Interviewer: The target is antitoxin HicB from Lachnospiraceae: MKNIMEYKDYLGSVEFSEEDEMFFGRVLGIHSLISYEDDNAKGLISDFHNSVDEYLKWCEGEERKAEKAYNR

The starting antibody Fv, numbered sequentially along each chain, is: VH: EVQLVESGGGLVQPGGSLRLSCAASGFTSKASIWNWVRQAPGKGLEWVGQIESKLNSYTTHYAESVKGRFTISRDDSKNSLYLQMNSLKTEDTAVYYCARMSNIGPLIVYWGQGTTVTVSS VL: DIVMTQTPLSLSVTPGQPASISCKSSQSLLDSDGYTYLNWVLQKPGQSPQRLIYEASNRASGVPDRFSGSGSGTDFTLKISRVEAEDVGVYYCMQKLDYLTFGQGTKLEIK

Predicted complex (target, then binder):
Amino acid sequence: MKNIMEYKDYLGSVEFSEEDEMFFGRVLGIHSLISYEDDNAKGLISDFHNSVDEYLKWCEGEERKAEKAYNR
Amino acid sequence: EVQLVESGGGLVQPGGSLRLSCAASGFTSKASIWNWVRQAPGKGLEWVGQIESKLNSYTTHYAESVKGRFTISRDDSKNSLYLQMNSLKTEDTAVYYCARMSNIGPLIVYWGQGTTVTVSS
Amino acid sequence: DIVMTQTPLSLSVTPGQPASISCKSSQSLLDSDGYTYLNWVLQKPGQSPQRLIYEASNRASGVPDRFSGSGSGTDFTLKISRVEAEDVGVYYCMQKLDYLTFGQGTKLEIK
């Protein structure tokens, strides 16, 4: 069992803050900092997807190649 | 492409109130920090305040010139930012911009087109 | 508060000539995450602010390569290698490390 999500070939971490009662994380294996958050698991998955989609749209708009998600 | 559209500006008398809205389109993350920035006629850009994400308890911060009179809120389900302005003064006359710091790192600020607030007798 | 100081506040340039704008912050804009929280913003006459340079040296989409940003820590420079008529407007440096604060602006005019 892993605390990792996958979307469009990007991996995202899953972390929990007991103090804030919030889930959060970041996209792994790329230099760009892409973070997401929500107070429930379904919302976290949705925010992760939205964050990846925003990154991809930004890369398209800037005519930049999106970073590859996986590192060994 | 992320677009920000402000609305709610208008003419109001000193002491009055006005509520501004800023709606974002496109894919947006809840982790973003939202700001209000204003520009008085013939003057430079002035930060008004910000609201942090839910992870940071939606904490708000304000410039001293508006503290106690302005309230920033957000509705993540609508991708929207709000500015409630009370006890308006003539020096609050400005174009008000929303500015969203992208969660694609610290690098990108998206700007709206602005909405004009005029506080005049 | 992080104070941003721009020089000059006004710049009158013959078309085709270079221009340079300096921005100094009261404290380092390089954070422990390795990012430099300095942007340049252009406001053309009658328009809203638009992104010009992010993280001190990266051009935003649609920004010509005659614009370049440099610097680190507390000292930053925006350069235009050959000023064109479309470059008129007010240039602001902006920090986003601790809230948002702006330099005073540099008005660029064609003489």

Designer: Every structure and binding effect we discuss is a computational prediction, not a measurement.

Interviewer: What do the first round's mutations, VH T28E, K30R, L55W and R100H, do to binding?

Designer: They greatly weaken predicted binding. Beforehand, VH K30 and R100 form salt bridges with target D38 and E54, VH L55 rests on target M22 and F24, and VH T28 makes little contact. Tryptophan may be too bulky, and histidine is mostly uncharged, but the variant has no reliable pose to show the cause.

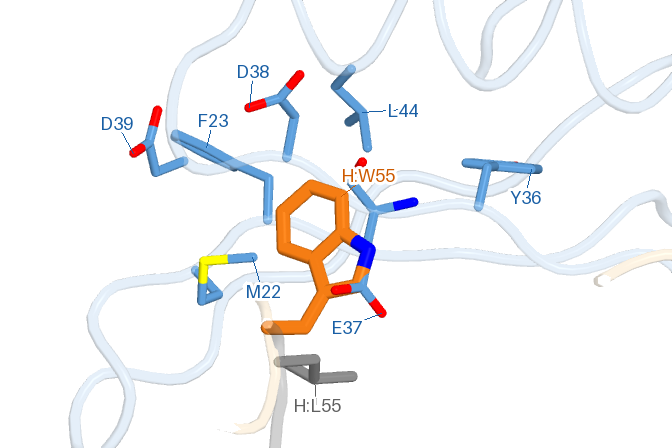
VH L55W overlaid on the earlier pose near target M22 and E37, with the old side chain gray, the new one orange and target residues blue. In every panel, a dashed line is a polar contact in that particular model; the discussion ignores those that don't recur across predictions.

Interviewer: Is VH F27R with VL Y35K and S61Q an improvement?

Designer: No, predicted binding is about the same. VH R27 leaves target D53 and E54 for a hydrogen bond to S46 and contact with N50. VL K35 loses the tyrosine's bonds to the backbone of target H31 and L33, while VL Q61 keeps a backbone bond to target E62. Gains and losses may cancel, and the starting design stays.

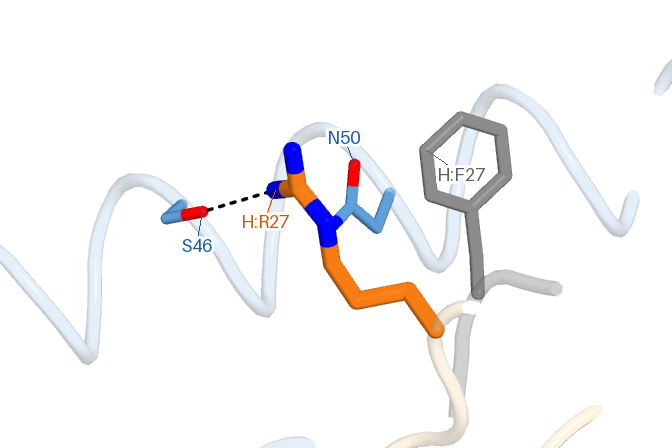
VH F27R beside target S46 and N50.

Interviewer: True or false: VH F27Y, S29I, L55D and R100S would outperform the starting design.

Designer: False, the variant is predicted to do far worse. Its placement is uncertain, so I can only infer why. Isoleucine lacks the hydroxyl that VH S29 offers target S35, D47 and S51, and VH S100 cannot form a salt bridge. VH D55 would bring negative charge to a hydrophobic patch bordered by target D20 and E37.

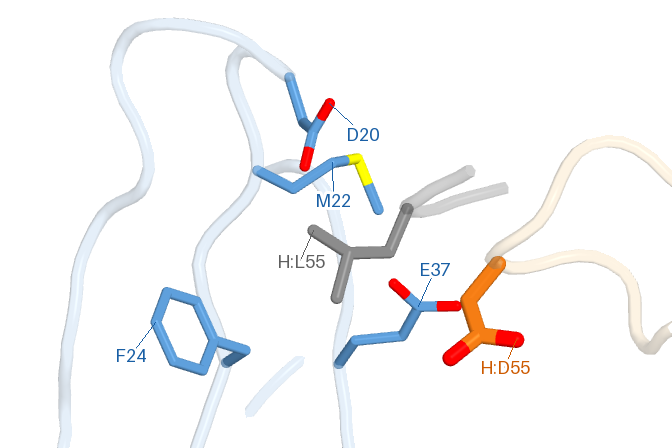
VH L55D with target D20, M22, F24 and E37.

Interviewer: What do VH F27Y and G105K do to binding?

Designer: They strengthen predicted binding, making this the best design so far. The VH 27 ring moves from target D53 and E54 onto D47 and N50, adding a hydrogen bond to D47. VH K105 keeps glycine's backbone bond to target L33 and now lies against that leucine, as lysine's long hydrocarbon stem allows. VH P106 also gains contact with target W58. Either mutation could be responsible, and both carry forward.

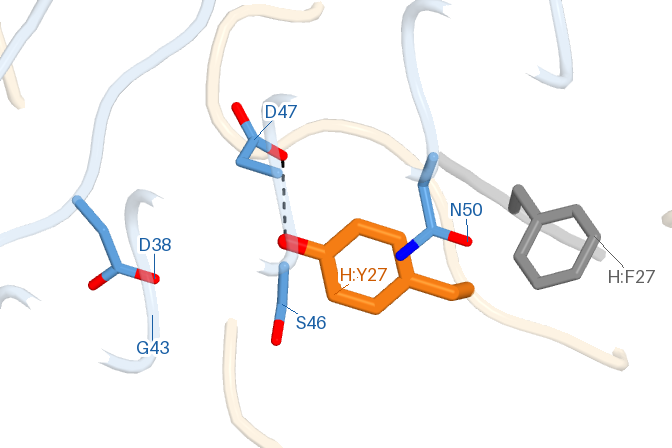
VH F27Y near target D47 and N50.

Interviewer: Does adding VH K54W, I104M, P106T and I108Y improve binding?

Designer: No, it is a large predicted regression, with no trustworthy pose. Tryptophan cannot preserve the salt bridge from VH K54 to target D39. The other mutations reshape a hydrophobic surface, where VH I104 meets target I34, E54 and Y55, and VH P106 and I108 meet target W58. That fit may depend on shape.

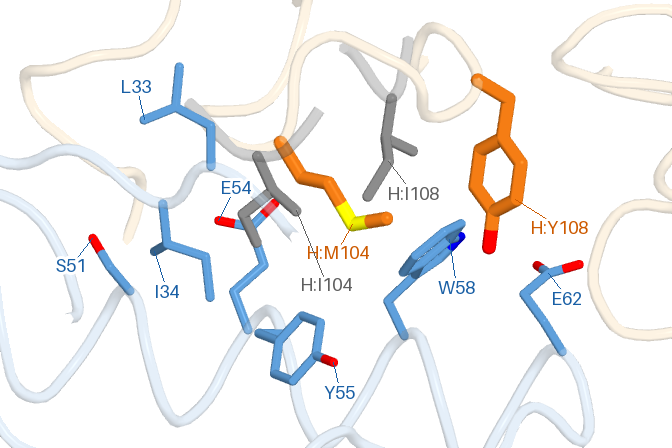
VH I104M and I108Y overlaid on the earlier pose near target I34, Y55 and W58.

Interviewer: True or false: VH I104T with I108L would beat the best design so far.

Designer: False, it is expected to underperform. VH L108 still reaches target W58, but the smaller, polar VH T104 only grazes target L33 and I34. Losing isoleucine's packing is the likelier cause, although VH Y110 also loses a hydrogen bond to target E54.

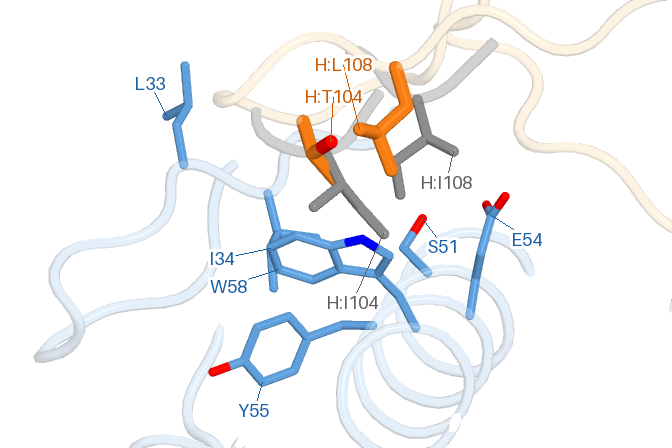
VH I104T and I108L with target I34, E54, Y55 and W58.

Interviewer: How do VH A31K and S53K affect binding?

Designer: They sharply weaken modelled binding. VH A31 sits against target E37, and VH S53 hydrogen-bonds to it. Lysines would complement that glutamate's charge, but they may not fit where such small residues sit. No dependable pose emerges to confirm this.

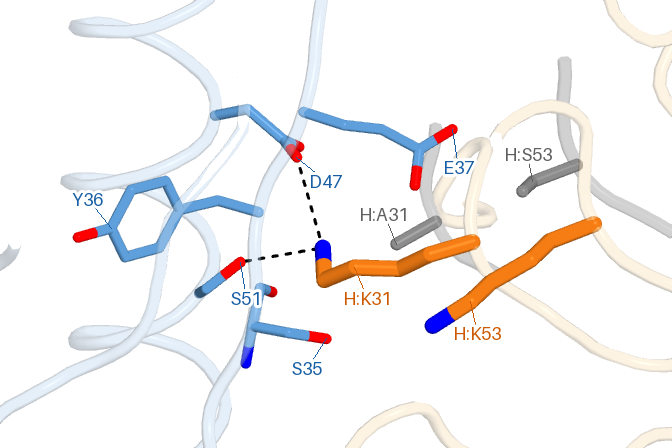
VH A31K and S53K near target S35, Y36 and E37.

Interviewer: Is VH S29Q with A31N an improvement?

Designer: No, predicted binding is far worse. VH Q29 trades serine's bond to target D47 for one to S51, and VH N31 adds one to target S35. Meanwhile VH N103 loses its backbone pairing with target S35 and its bond to S51, and VH I104 leaves target I34. The larger side chains seem to compete with CDR-H3 for its partners.

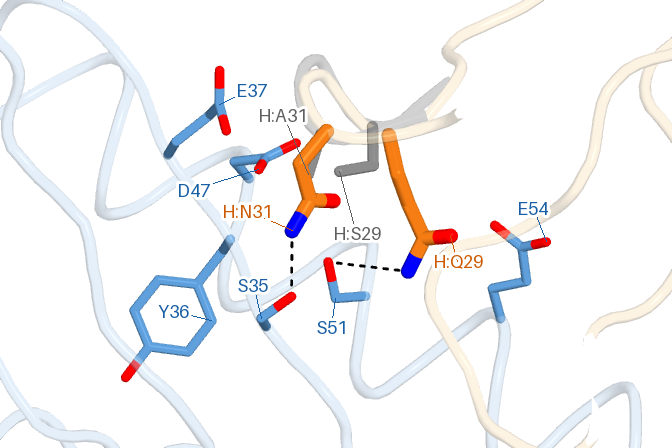
VH S29Q and A31N with target S35, E37, D47 and S51.

Interviewer: True or false: VH Y27F and K105G with VL N58D would come out ahead.

Designer: False, the prediction puts it behind. Restoring the original VH residues gives up the tyrosine's bond to target D47 and the lysine's packing against target L33. VL 58 only brushes target R64 either way, so this supports the value of the VH pair.

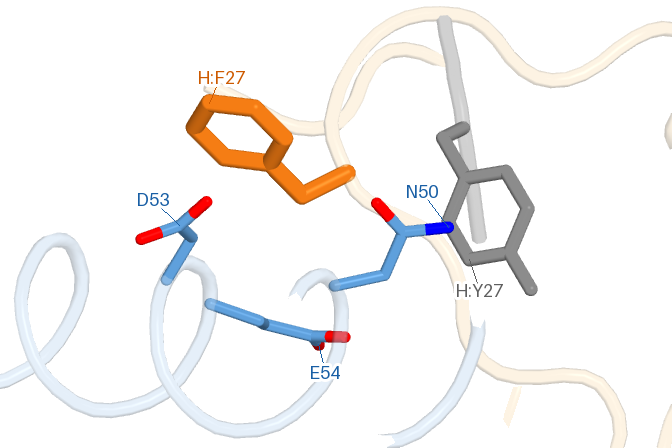
VH Y27F near target N50, D53 and E54.

Interviewer: What do VH S29N, K30M, K54R and R100Y do to binding?

Designer: They weaken it greatly in the prediction. VH N29 still bonds to target D47, and VH R54 still pairs with target D39. However, VH M30 and Y100 give up the salt bridges to target D38 and E54, and that tyrosine finds no lasting contact. Removing two positive charges plausibly suits this acidic surface poorly.

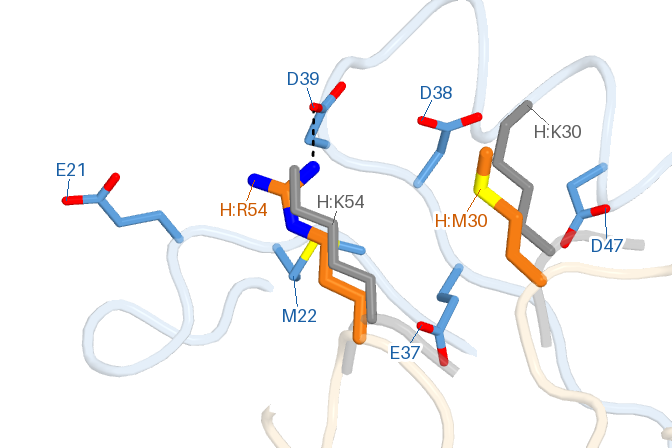
VH K54R and K30M with target M22, E37, D38 and D39.

Interviewer: Do VH Y27F, K54R, N103P and I104T improve binding?

Designer: No, they bring a large computed regression. Proline has neither the backbone NH nor the side-chain amide of VH N103, and the bonds to target S35 and S51 give way to one with L33. The interface appears to slide: VH F27 now meets target W58, VH T104 reaches target R64, and VH R54 pairs with target D20 and E37 instead of D39.

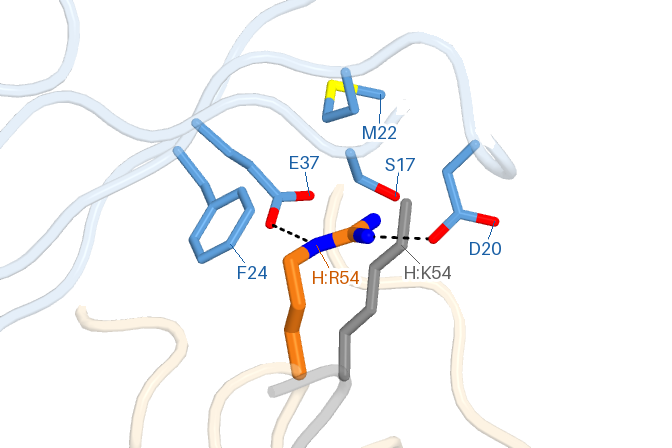
VH K54R near target D20, M22, F24 and E37.

Interviewer: True or false: VH T28I and L107Q with VL D33N would outperform the best design so far.

Designer: True, it is predicted to bind better, and all three mutations carry forward. None of these positions holds a steady contact with the target, before or after. Elsewhere, VH A31 gains contact with target Y36, and VH Y110 loses its bond to target E54. Dropping a negative charge might help against an acidic target, but the contacts do not explain the gain.

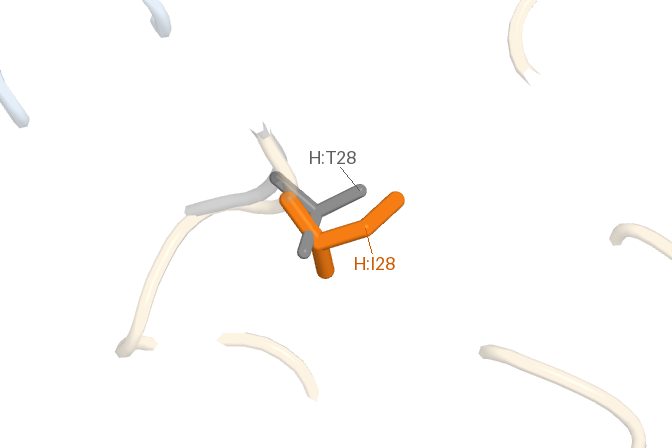
VH T28I, with no target residue close enough to draw.

Interviewer: What happens to binding with VH Y27F, S53I and K54R?

Designer: It is predicted to weaken greatly. VH F27 and I53 touch target D47 and E37 respectively, but without hydroxyls they lose their hydrogen bonds. Covering carboxylates with nonpolar groups is probably costly. VH R54 adds bonds to the backbone of target D20 and E21, apparently without making up the loss.

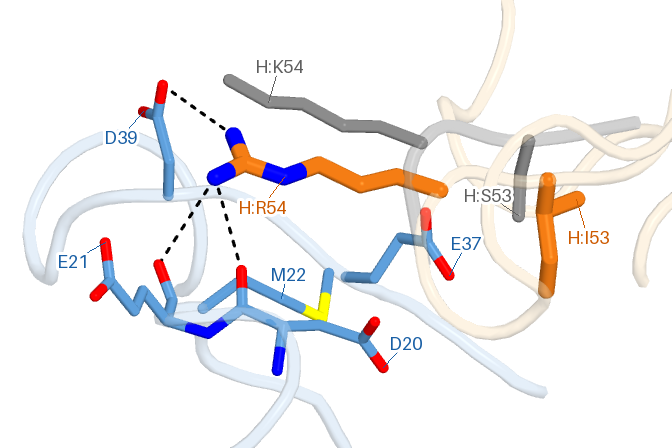
VH K54R and S53I with target D20, E21, E37 and D39.

Interviewer: Is the VH A31R, S102G and I108V variant an improvement?

Designer: No, modelled binding is far worse. VH R31 gains a salt bridge to target E37, but VH Y27 loses its packing against target D47, and VH S29 its bond to it. The arginine may displace its own loop. VH G102 also loses a faint contact with target E54, and VH V108 falls away from target W58, so the blame cannot be assigned.

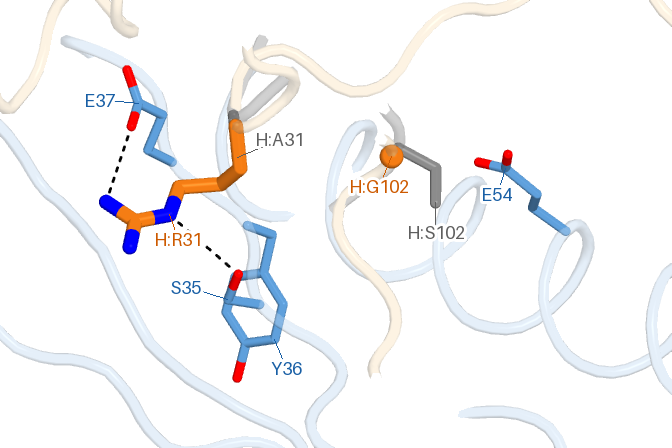
VH A31R and S102G near target S35, Y36, E37 and E54.

Interviewer: True or false: VH Y27R and L55A with VL Y35L would do better.

Designer: False, it is predicted to do much worse, with no clear binding pose. Alanine is probably too short to cover target D20, M22 and F24 as VH L55 does. The VH Y27 ring against target D47 and N50 goes too, while VL Y35 has only glancing contacts to lose.

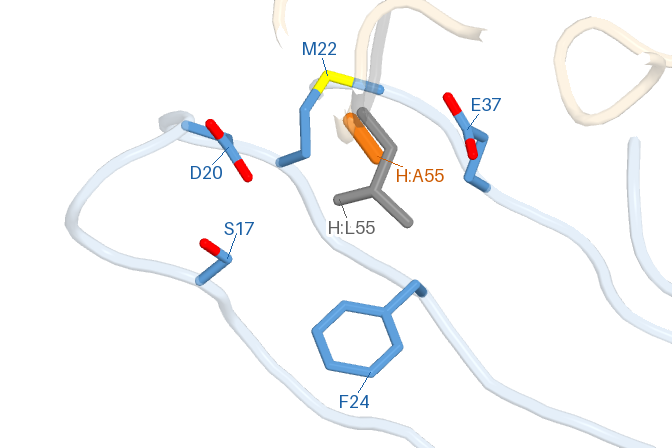
VH L55A with target D20, M22 and F24.

Interviewer: What do VH L55R and R100K with VL R59K and S61T do to binding?

Designer: They weaken predicted binding, though most contacts survive. VH R55 still covers target M22 and F24, and VH K100 keeps the bridge to target E54. VL K59 stays marginal, and VL T61 adds a bond to target E62. VH 55 does lose target D20, and VH K30 its backbone bond to target D47, but the cause remains unclear.

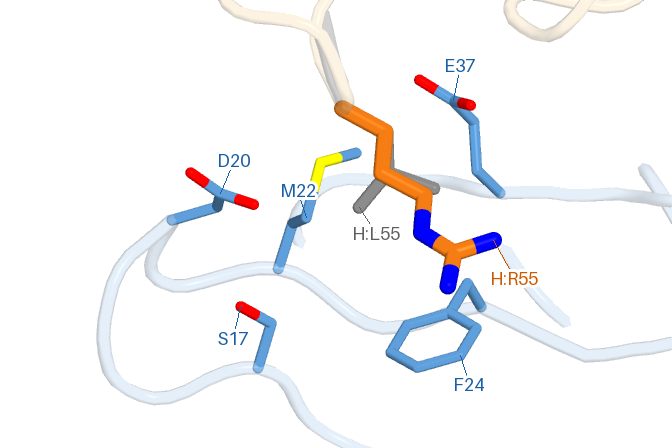
VH L55R near target D20, M22, F24 and E37.

Interviewer: Does VH S29M with R100Y improve binding?

Designer: No, it is a large predicted regression. VH M29 leans on target S51 instead of bonding to D47, and VH Y100 loses the salt bridge to target E54. VH N103 also loses its backbone pairing with target S35, as in the round with VH S29Q, suggesting that long side chains at VH 29 disturb CDR-H3.

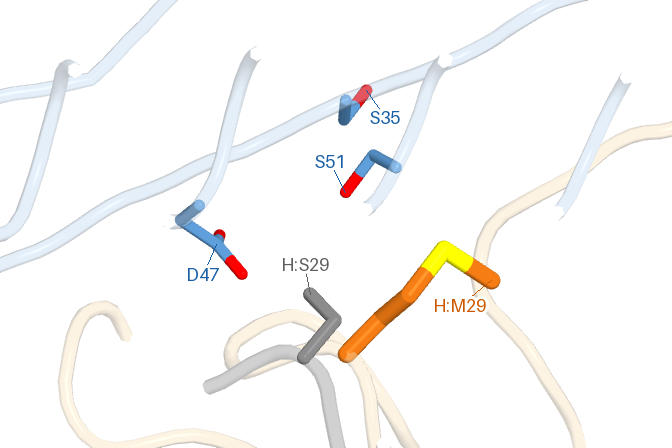
VH S29M with target S35, D47 and S51.

Interviewer: True or false: VH K30R and I108V with VL Y35F and Y54H would outperform the best design so far.

Designer: True, predicted binding improves, and all four are kept. VH R30 gives up the bridge to target D38 and lies against E37 and D47, keeping its backbone bond to D47. VH V108 retains contact with target W58 here. VL F35 settles onto target H31 and L33, which tyrosine only skims. VL H54 trades packing against target W58 and E62 for a hydrogen bond to E62, while VL S61 loses its own. The new packing may help, but no mutation is isolated.

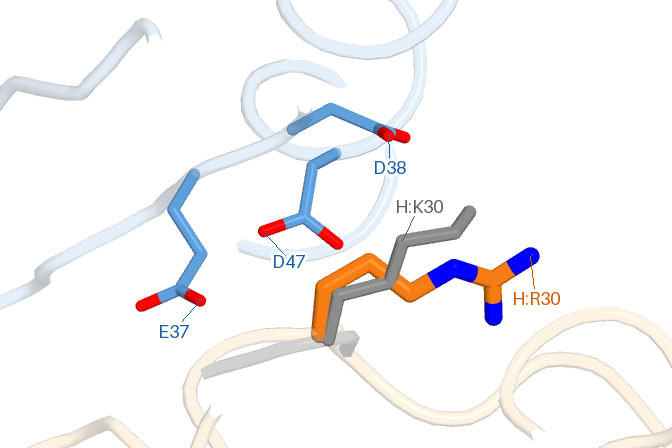
VH K30R near target E37, D38 and D47.

Interviewer: Which design is best overall?

Designer: That one, which is predicted to bind far better than the start, with a confidently modelled interface. It carries VH F27Y, T28I, K30R, G105K, L107Q and I108V, plus VL D33N, Y35F and Y54H: VH: EVQLVESGGGLVQPGGSLRLSCAASGYISRASIWNWVRQAPGKGLEWVGQIESKLNSYTTHYAESVKGRFTISRDDSKNSLYLQMNSLKTEDTAVYYCARMSNIKPQVVYWGQGTTVTVSS VL: DIVMTQTPLSLSVTPGQPASISCKSSQSLLDSNGFTYLNWVLQKPGQSPQRLIHEASNRASGVPDRFSGSGSGTDFTLKISRVEAEDVGVYYCMQKLDYLTFGQGTKLEIK

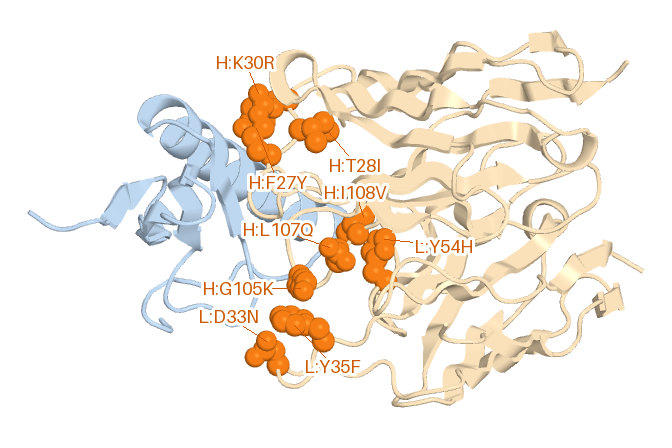
The whole final complex, with the target pale blue, the binder pale orange and side chains that differ from the start as orange spheres.

Interviewer: What does this target want from a binder?

Designer: The predictions favor hydrogen-bond donors and well-placed positive charges facing its acidic residues. That means hydroxyls at VH Y27 and S29 for target D47, another at VH S53 for target E37, and salt bridges from VH K54 and R100 to target D39 and E54. In CDR-H3, VH N103 and K105 pair with the target backbone at S35 and L33.

They also favor moderately sized nonpolar side chains on the hydrophobic patches: VH L55 on target M22 and F24, VH I104 on target I34 and Y55, and VH P106 and V108 on target W58. VL F35 adds a ring against target H31 and L33, and VL H54 a polar partner for target E62.

The mutations come in groups, so the lessons for single positions are inferences. Still, the predictions argue against enlarging VH S29, A31 or S53, replacing VH L55 or I104, putting proline at VH 103, or removing the charge at VH 100. Even on this acidic surface, they favor added positive charge only where it leaves the neighboring hydrogen bonds largely intact.